A binder for this site on the conjugal transfer protein TraR, from Gammaproteobacteria, has to cover a helical surface of mixed chemistry. Leucines such as L17, L21, L67 and L74 offer hydrophobic area to bury. Among them lie glutamines and the acidic E18 and E71, which are costly to cover unless they keep their water or find hydrogen-bond partners.

Target sequence: MNEQLKQQLHLQLQQMLESLLAQIAAQTSDVQVVELDQSRLGRLSRIDALQGQQMELETARRKQHQLQVIEGALLRINSDEYGSCFVCGEDIDLNRLMFDPTVTRCINCS

Starting nanobody: DVQLVESGGGLVQPGGSLRLSCAASESIAGWLYVAWYRQGPGEQRELVAVIASSGSAFYADSVKGRFTISRDNAKNMVYLLMSNLRPEDTAVYYCNRSTYGPWGQGTQVTVSS

Predicted structure:
């Protein structure tokens, strides 16, 4: 992989990191559910609140995983091993890397 | 293997200011980012402020305009300057170079009238 392309992917990874950090910092969980009726409306409101909480937790887990993945790619970008499949050692297709610079496996090992 | 020690917490009146410090056991110059987190009673730990290696800083909406994160690579220190403190800022504050730990003991900030 030429150094100019590697530098471009490095900048892309840095931008991805900062965008994700900004998103994590901007997160809020202050949505409130107002219960007006303890019977059916209250039960429906509790179900919606529980579903909202689960989606928020899953989003947070996904962002944490994305952050770890970006960190790993940034650690590798400065090595000669960047762009080689972690499983088989063959070159990862450049179009895959340009689309997602965090990939670690070629299409055949995915 | 990396130790981070938080300090500077205490009891403060609403509207007051504190500066938290985070001392690292190794050079922080190569760190991709470092952040302050807080955890109130019975709450999940949440990110409060983060500073990337570029110097870009990002803040939770609840502290924007009141808190400032900074780093001093020469001293291996990260700071959180907190101003116009509110009772809802009461929490244990932690610094970390990652979102998942390990976590230090933190430093308690209590804002009480």
């Amino acid at each position: 992989m030429n150094e100019q392309l590697k530098q471009q992917l490095h900048l892309q990874l840095q931008q991805m990191l900062e965008s994700l950090l900004a998103q994590i910092a901007a997160q809020t969980s202050d949505v409130q559910v107002v219960e007006l009726d303890q019977s059916r409306l209250g039960r429906l409101s509790r179900i919606d609140a529980l579903q909202g909480q689960q989606m928020e937790l899953e989003t947070a887990r996904r962002k944490q995983h994305q952050l770890q993945v970006i960190e790993g790619a940034l650690l590798r970008i400065n090595s000669d091993e960047y762009g080689s499949c972690f499983v088989c050692g063959e070159d990862i297709d450049l179009n895959r890397l340009m689309f997602d610079p965090t990939v670690t496996r070629c299409i055949n090992c995915s | 293997d990396v130790q981070l020690v938080e300090s500077g917490g205490g009891l403060v009146q609403p509207g007051g200011s504190l500066r938290l410090s985070c001392a690292a056991s190794e050079s922080i110059a190569g760190w991709l980012y470092v952040a302050w987190y807080r955890q109130g009673p019975g709450e999940q730990r949440e990110l409060v402020a983060v500073i990337a290696s570029s110097g870009s800083a990002f803040y939770a909406d609840s502290v924007k305009g009141r808190f400032t994160i900074s780093r001093d690579n020469a001293k291996n220190m990260v700071y959180l300057l907190m101003s116009n403190l509110r009772p809802e800022d009461t929490a244990v504050y932690y610094c970390n170079r990652s979102t998942y730990g390990p976590w230090g003991q933190g430093t308690q900030v209590t804002v009480s009238s």

Residues are numbered sequentially along each chain, without an antibody numbering scheme. All structures here are computed, as is every verdict on whether an edit strengthens, weakens or maintains binding; nothing is measured.

## Mutant 1: CDR1 and CDR2 together

W31F/S56K/A57L/F58I alters the starting design at four positions. The binder's S56 hydrogen-bonds to target E18, and F58 lies against target E18, L21 and A22. Neither W31 nor A57 has a steady contact.

Predicted affinity increases, and this mutant becomes the best design so far. K56 now rests against E18, I58 covers the same residues as the ring it replaces, and F31 and L57 stay off the target. Binder Y33 loses target L67, and the backbone hydrogen bond from binder A60 to target A25 disappears. A positive charge beside E18 and a better fit at 58 are plausible gains, but this mutant cannot separate them.

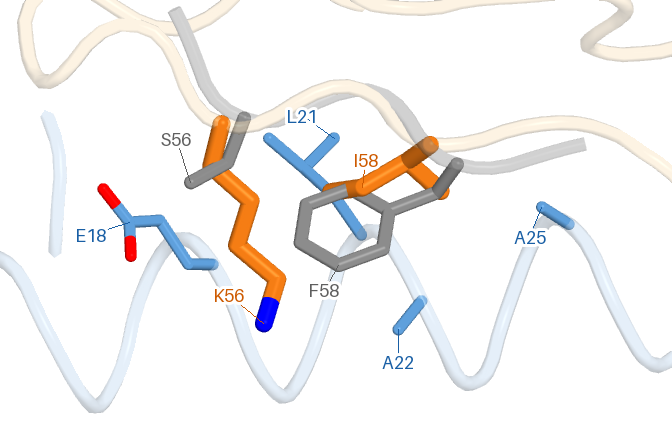
F58I and S56K beside target E18, L21, A22 and A25, with old side chains in gray, new ones in orange and target residues in blue. These views use one predicted model apiece and draw its polar contacts as dashes; the text follows the consensus of the predictions, so the two can differ.

## Mutant 2: alanine at 99

T99A trims a CDR3 threonine that leans on target L67. Predicted affinity is essentially unchanged, and the threonine stays. A99 only grazes target Q64, L67 and E71, which suggests that threonine's extra atoms contribute little in this design.

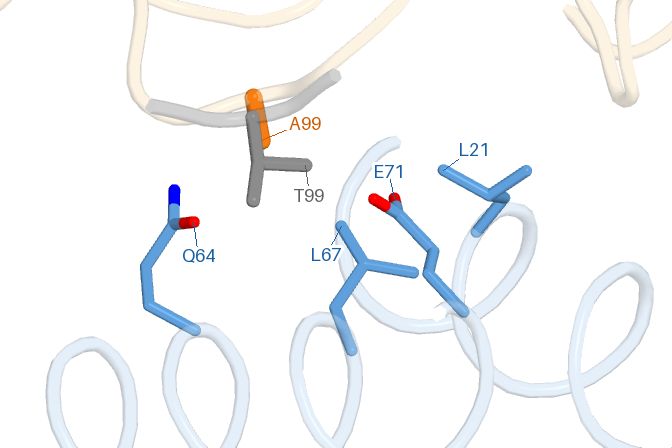
T99A with target L21, Q64, L67 and E71.

## Mutant 3: threonine at 29

A29T adds a hydroxyl and a methyl to a CDR1 residue with no lasting target contact. The mutant ranks about the same and is set aside. T29 does not engage the target either, so the added groups presumably have nothing to work on.

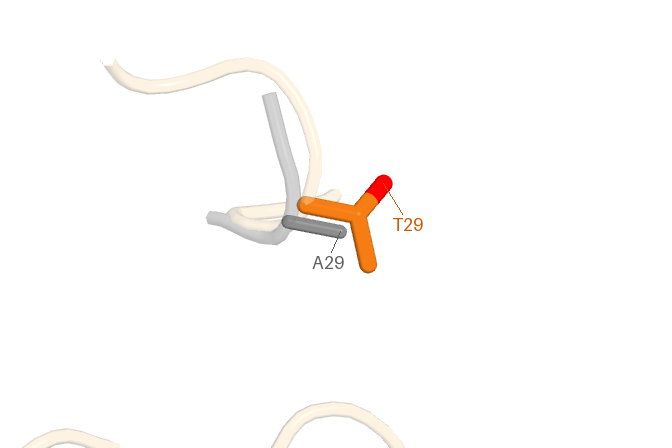
A29T, with no target residue near enough to draw.

## Mutant 4: a leucine isomer

L32I moves the branch point of a CDR1 side chain that sits against target E71 and L74. The prediction is level, so leucine remains. I32 touches target L74 and L75 instead, while binder Y100 gains a hydrogen bond to E71. One set of contacts appears to substitute for another of similar worth.

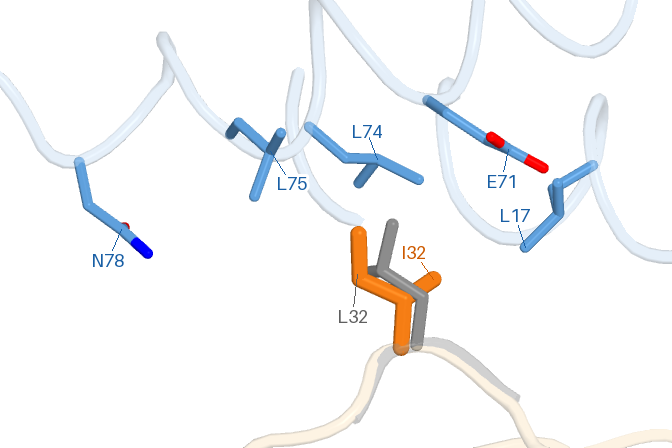
L32I among target L17, E71, L74, L75 and N78.

## Mutant 5: a ring at 58

I58F restores the original phenylalanine where isoleucine contacts target E18, L21 and A22. The edit is predicted to impair binding severely, and I58 is kept. F58 still reaches E18 and A22 but loses L21, suggesting that the branched aliphatic chain fits this patch better than a flat ring. Phenylalanine does reach L21 in the starting design, so its fit probably depends on its neighbors.

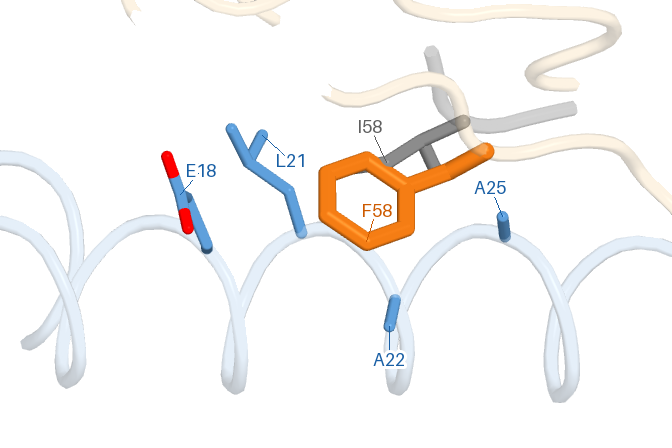
I58F against target E18, L21, A22 and A25.

## Mutant 6: methionine at 33

Y33M replaces a CDR1 tyrosine that packs against target L17, L21 and E71 and hydrogen-bonds to E71. The mutant comes out far behind in the prediction and is dropped. M33 merely brushes L21 and E71, and binder L32 also loses its contact with E71. Tyrosine seems to answer both chemistries of the site, with a ring for the leucines and a hydroxyl for the carboxylate. Methionine supplies neither group.

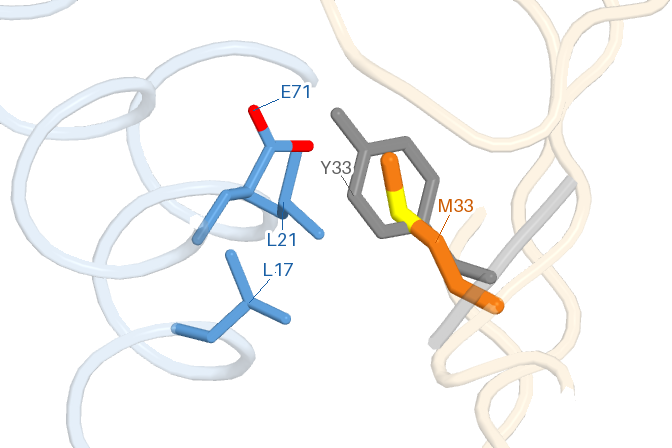
Y33M with target L17, L21 and E71.

## Mutant 7: alanine at 101

G101A adds a methyl to a CDR3 glycine that makes no steady contact with the target. The edit is expected to help, and it joins the best design so far. A101 stays off the target too, but binder T99 gains contact with target Q68. The benefit is probably indirect: alanine allows fewer backbone conformations than glycine and may hold the loop in a useful shape.

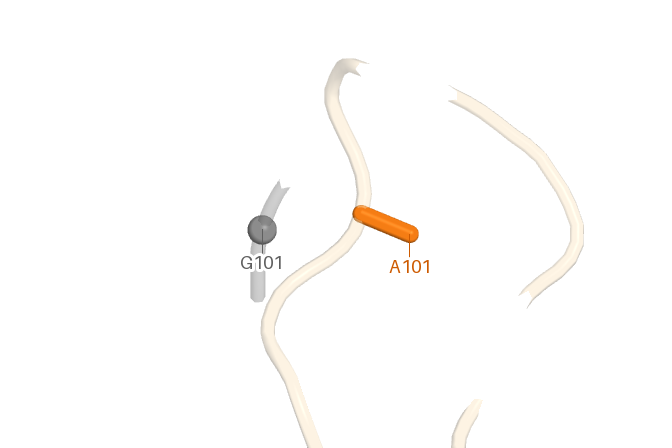
G101A, with no target residue within drawing distance.

## Mutant 8: three aromatics and a leucine

L32V/Y33W/Y59E/Y100F spans all three loops. Binder L32 contacts target E71 and L74, while Y33 covers L17 and L21 and bonds to E71. Binder Y59 skims target A25, and Y100 lies on target Q68, hydrogen-bonding to its backbone.

Predicted affinity decreases sharply, and none of these edits is retained. W33 keeps the two leucines but loses E71, V32 only grazes L17 and L74, and E59 still skims A25. F100 rests on Q68 and E71 without the hydrogen bond. Binder S98 picks up a bond to E71, evidently too little to compensate. The loss of Y33 is a reasonable suspect given mutant 6, though the other edits may share the cost.

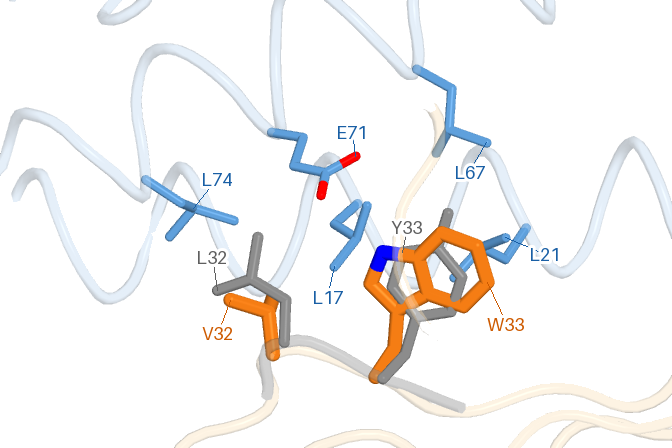
Y33W and L32V near target L17, L21, L67, E71 and L74.

## Mutant 9: glutamate at 98

S98E puts an acid in place of a CDR3 serine that lightly touches target E71. The mutant ranks worse, so serine stays. E98 presses against E71, and binder L32 gains target L75. Repulsion between the two carboxylates likely outweighs the added packing.

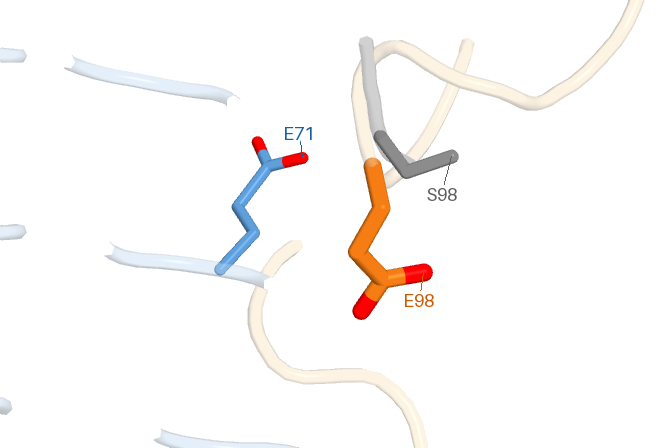
S98E next to target E71.

## Mutant 10: threonines and an alanine

A29T/G30T/T99A/Y100T combines edits at two CDR1 positions lacking steady contacts with two in CDR3. In the best design so far, binder T99 packs against target L67, Q68 and E71 and bonds to E71 through both side chain and backbone. Y100 packs and hydrogen-bonds at Q68.

Predicted binding holds steady, and the edits are not adopted. T29 and T30 remain off the target. A99 keeps L67, Q68 and the backbone bond to E71, while T100 touches Q68 without bonding. Framework L47 of the binder gains a backbone hydrogen bond to target T28. The lost CDR3 bonds may be worth little, or this gain may offset them.

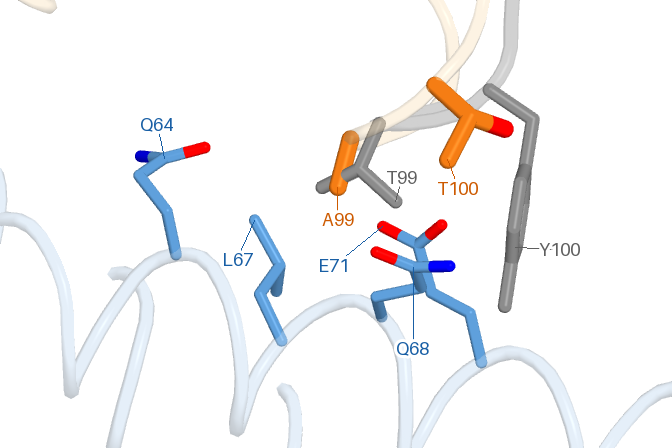
T99A and Y100T with target Q64, L67, Q68 and E71.

## Mutant 11: the residues around E71

L32F/S98T/T99L/Y100K changes binder L32, S98 and T99, which all touch target E71, along with Y100, which lies on target Q68. The combination is expected to hurt and is discarded. F32 shifts to target L74 and L75, T98 bonds to E71, and K100 touches Q68 without a hydrogen bond. L99 packs against Q64 and L67 but loses both bonds to E71. A leucine may be too bulky to sit where threonine does, although no single edit can be blamed.

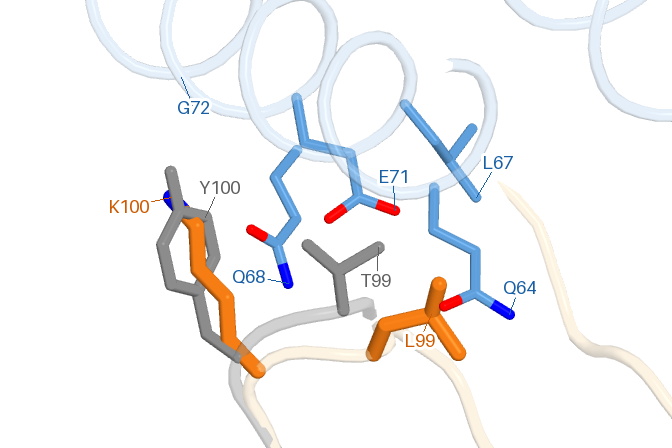
T99L and Y100K near target Q64, L67, Q68, E71 and G72.

## Mutant 12: histidine at 99

T99H alone replaces the threonine that contacts target L67, Q68 and E71. Predicted affinity decreases, and T99 is retained. H99 packs against Q64, L67 and Q68, bonds to Q68 and preserves the backbone bond to E71, but loses the side-chain bond to it. Alanine is tolerated without that bond, so the size of the ring is the likelier problem.

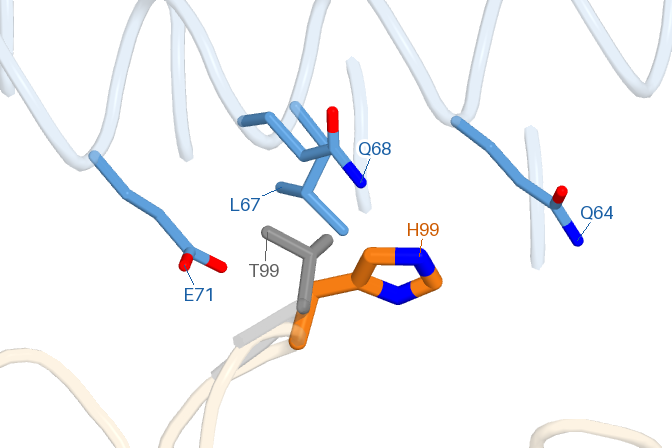
T99H among target Q64, L67, Q68 and E71.

## Mutant 13: the residues around E18

A52L/K56S/L57I/Y100N alters binder A52 and K56, both against target E18, together with the noncontacting L57 and with Y100 on target Q68. The mutant comes out even in the prediction and is not carried forward. L52 reaches target L17 as well as E18, S56 only brushes E18, and I57 stays clear. Binder S54 loses its bond to E18, while N100 both touches and bonds to Q68. Lysine at 56 thus seems replaceable, at least when new hydrophobic contact accompanies its removal.

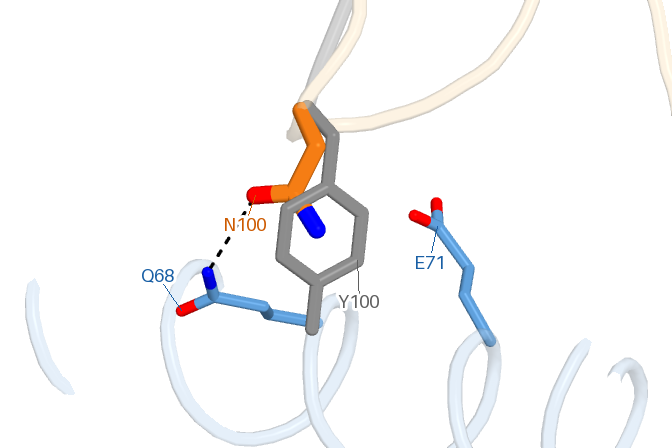
Y100N beside target Q68 and E71.

## Mutant 14: aromatic side chains

L32Y/S98W/T99A/Y100F again edits the three binder residues touching target E71, plus Y100 at target Q68. It ranks about the same, leaving the best design so far in place. Y32 bonds to target H10 and N78 and packs against H10, Q14 and L74. W98 and F100 both reach E71 and L75, with F100 still on Q68, and A99 keeps L67 and its backbone bond to E71. Across the interface, binder K56 and I58 lose contact with target E18. Gains at one edge may be paid for at the other.

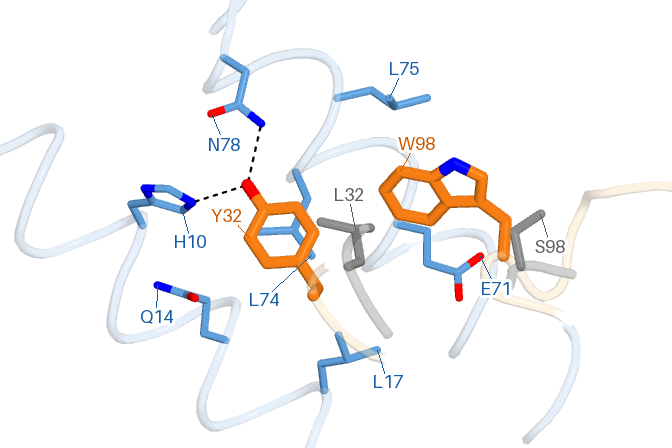
L32Y and S98W with target H10, Q14, L17, E71, L74, L75 and N78.

## Mutant 15: alanine at 53

S53A removes the hydroxyl from a CDR2 serine that just reaches target Q14. Predicted affinity is preserved, and serine stays. A53 makes the same glancing contact, so the hydroxyl appears to add little.

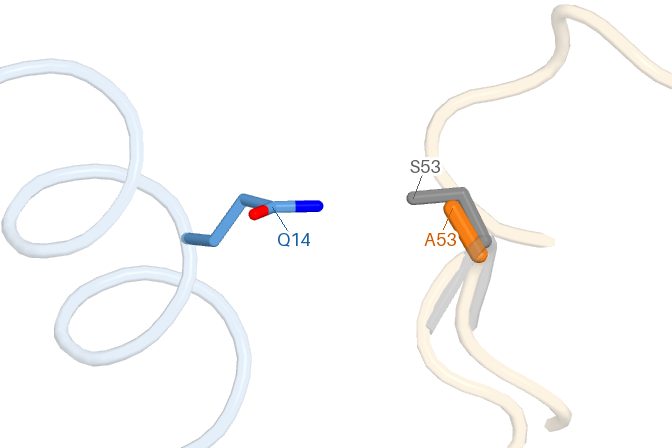
S53A near target Q14.

## Mutant 16: two arginines

S53A/Y59R/S98R/Y100F changes binder S53, Y59 and S98, which lightly touch target Q14, A25 and E71 respectively, and Y100, which bonds to target Q68. The prediction shows no real difference, and the edits are left out. A53 loses its slight contact, R59 skims A25, and F100 rests on Q68 without bonding. R98 only grazes E71 and L75, while binder T99 loses packing against L67 and E71. An opposite charge near E71 brings no net gain here, perhaps because it never pairs closely with the acid.

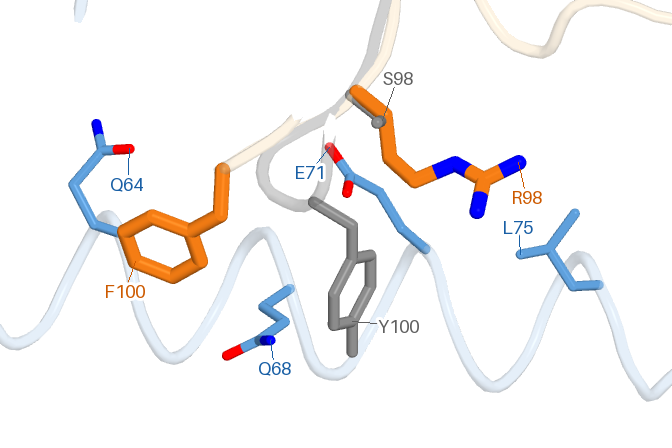
Y100F and S98R near target Q64, Q68, E71 and L75.

## Mutant 17: polar residues in two loops

A52D/I58D/T99Q/Y100R replaces binder A52, against target E18, and I58, against E18, L21 and A22. It also replaces T99 and Y100, which cover target L67, Q68 and E71 between them.

The mutant ranks far worse and is rejected. The model cannot place it on the target with confidence, so its contacts are unknown. General chemistry suggests that two aspartates would be repelled by E18, that D58 would serve L21 poorly, and that Q99 may be too large, but none of these effects is isolated.

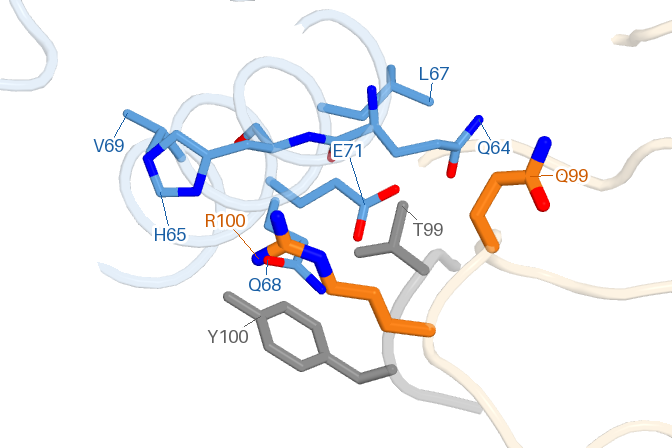
T99Q and Y100R laid onto the earlier design's pose, with target Q64, H65, L67, Q68, V69 and E71.

## Mutant 18: histidine at 59

Y59H exchanges a CDR2 tyrosine that skims target A25 for a smaller ring. The effect on predicted binding is neutral, and tyrosine remains. H59 touches A25 just as lightly, as expected of a peripheral position.

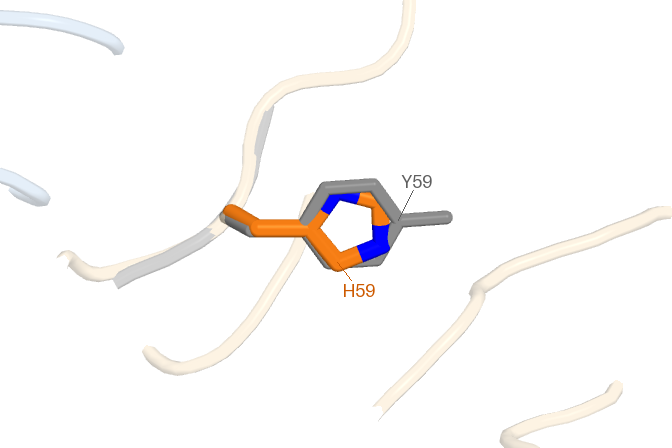
Y59H, with no target residue close enough to show.

## The resulting design

The best design overall is mutant 7, which carries W31F/S56K/A57L/F58I/G101A. It ranks far better than the starting nanobody, and its interface is modelled with confidence.

Final sequence: DVQLVESGGGLVQPGGSLRLSCAASESIAGFLYVAWYRQGPGEQRELVAVIASSGKLIYADSVKGRFTISRDNAKNMVYLLMSNLRPEDTAVYYCNRSTYAPWGQGTQVTVSS

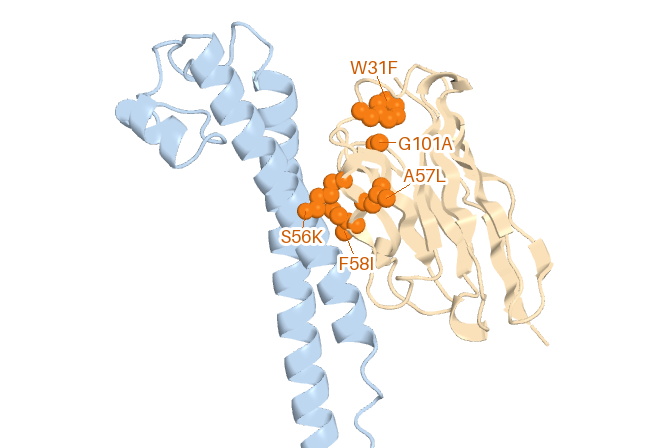
The whole complex, with the target in pale blue, the binder in pale orange and the side chains that differ from the start as orange spheres.

The predictions favor a binder that covers the target's leucines while accommodating the neighboring acids. The clearest preferences are for tyrosine at binder position 33, lying on target L17 and L21 and bonding to E71, and for isoleucine at 58, against target E18, L21 and A22. Methionine at the first and phenylalanine at the second each carry a large predicted penalty.

In CDR3, the predictions favor a small residue at 99, threonine or alanine, whose backbone can bond to target E71, and alanine over glycine at 101. Position 100 stays on target Q68 with varied side chains, and 32 accepts either leucine or isoleucine against target L74. Binder A52, S54 and K56 surround target E18, while framework E46, L47 and V50 meet target T28, I24 and A25, and L21 respectively; none of these six is tested alone. Positions 29, 53 and 59 appear tolerant. The edits to avoid are those that remove the Y33 or I58 contacts, add bulk at 99, or set an acid beside target E71 and, less certainly, beside E18.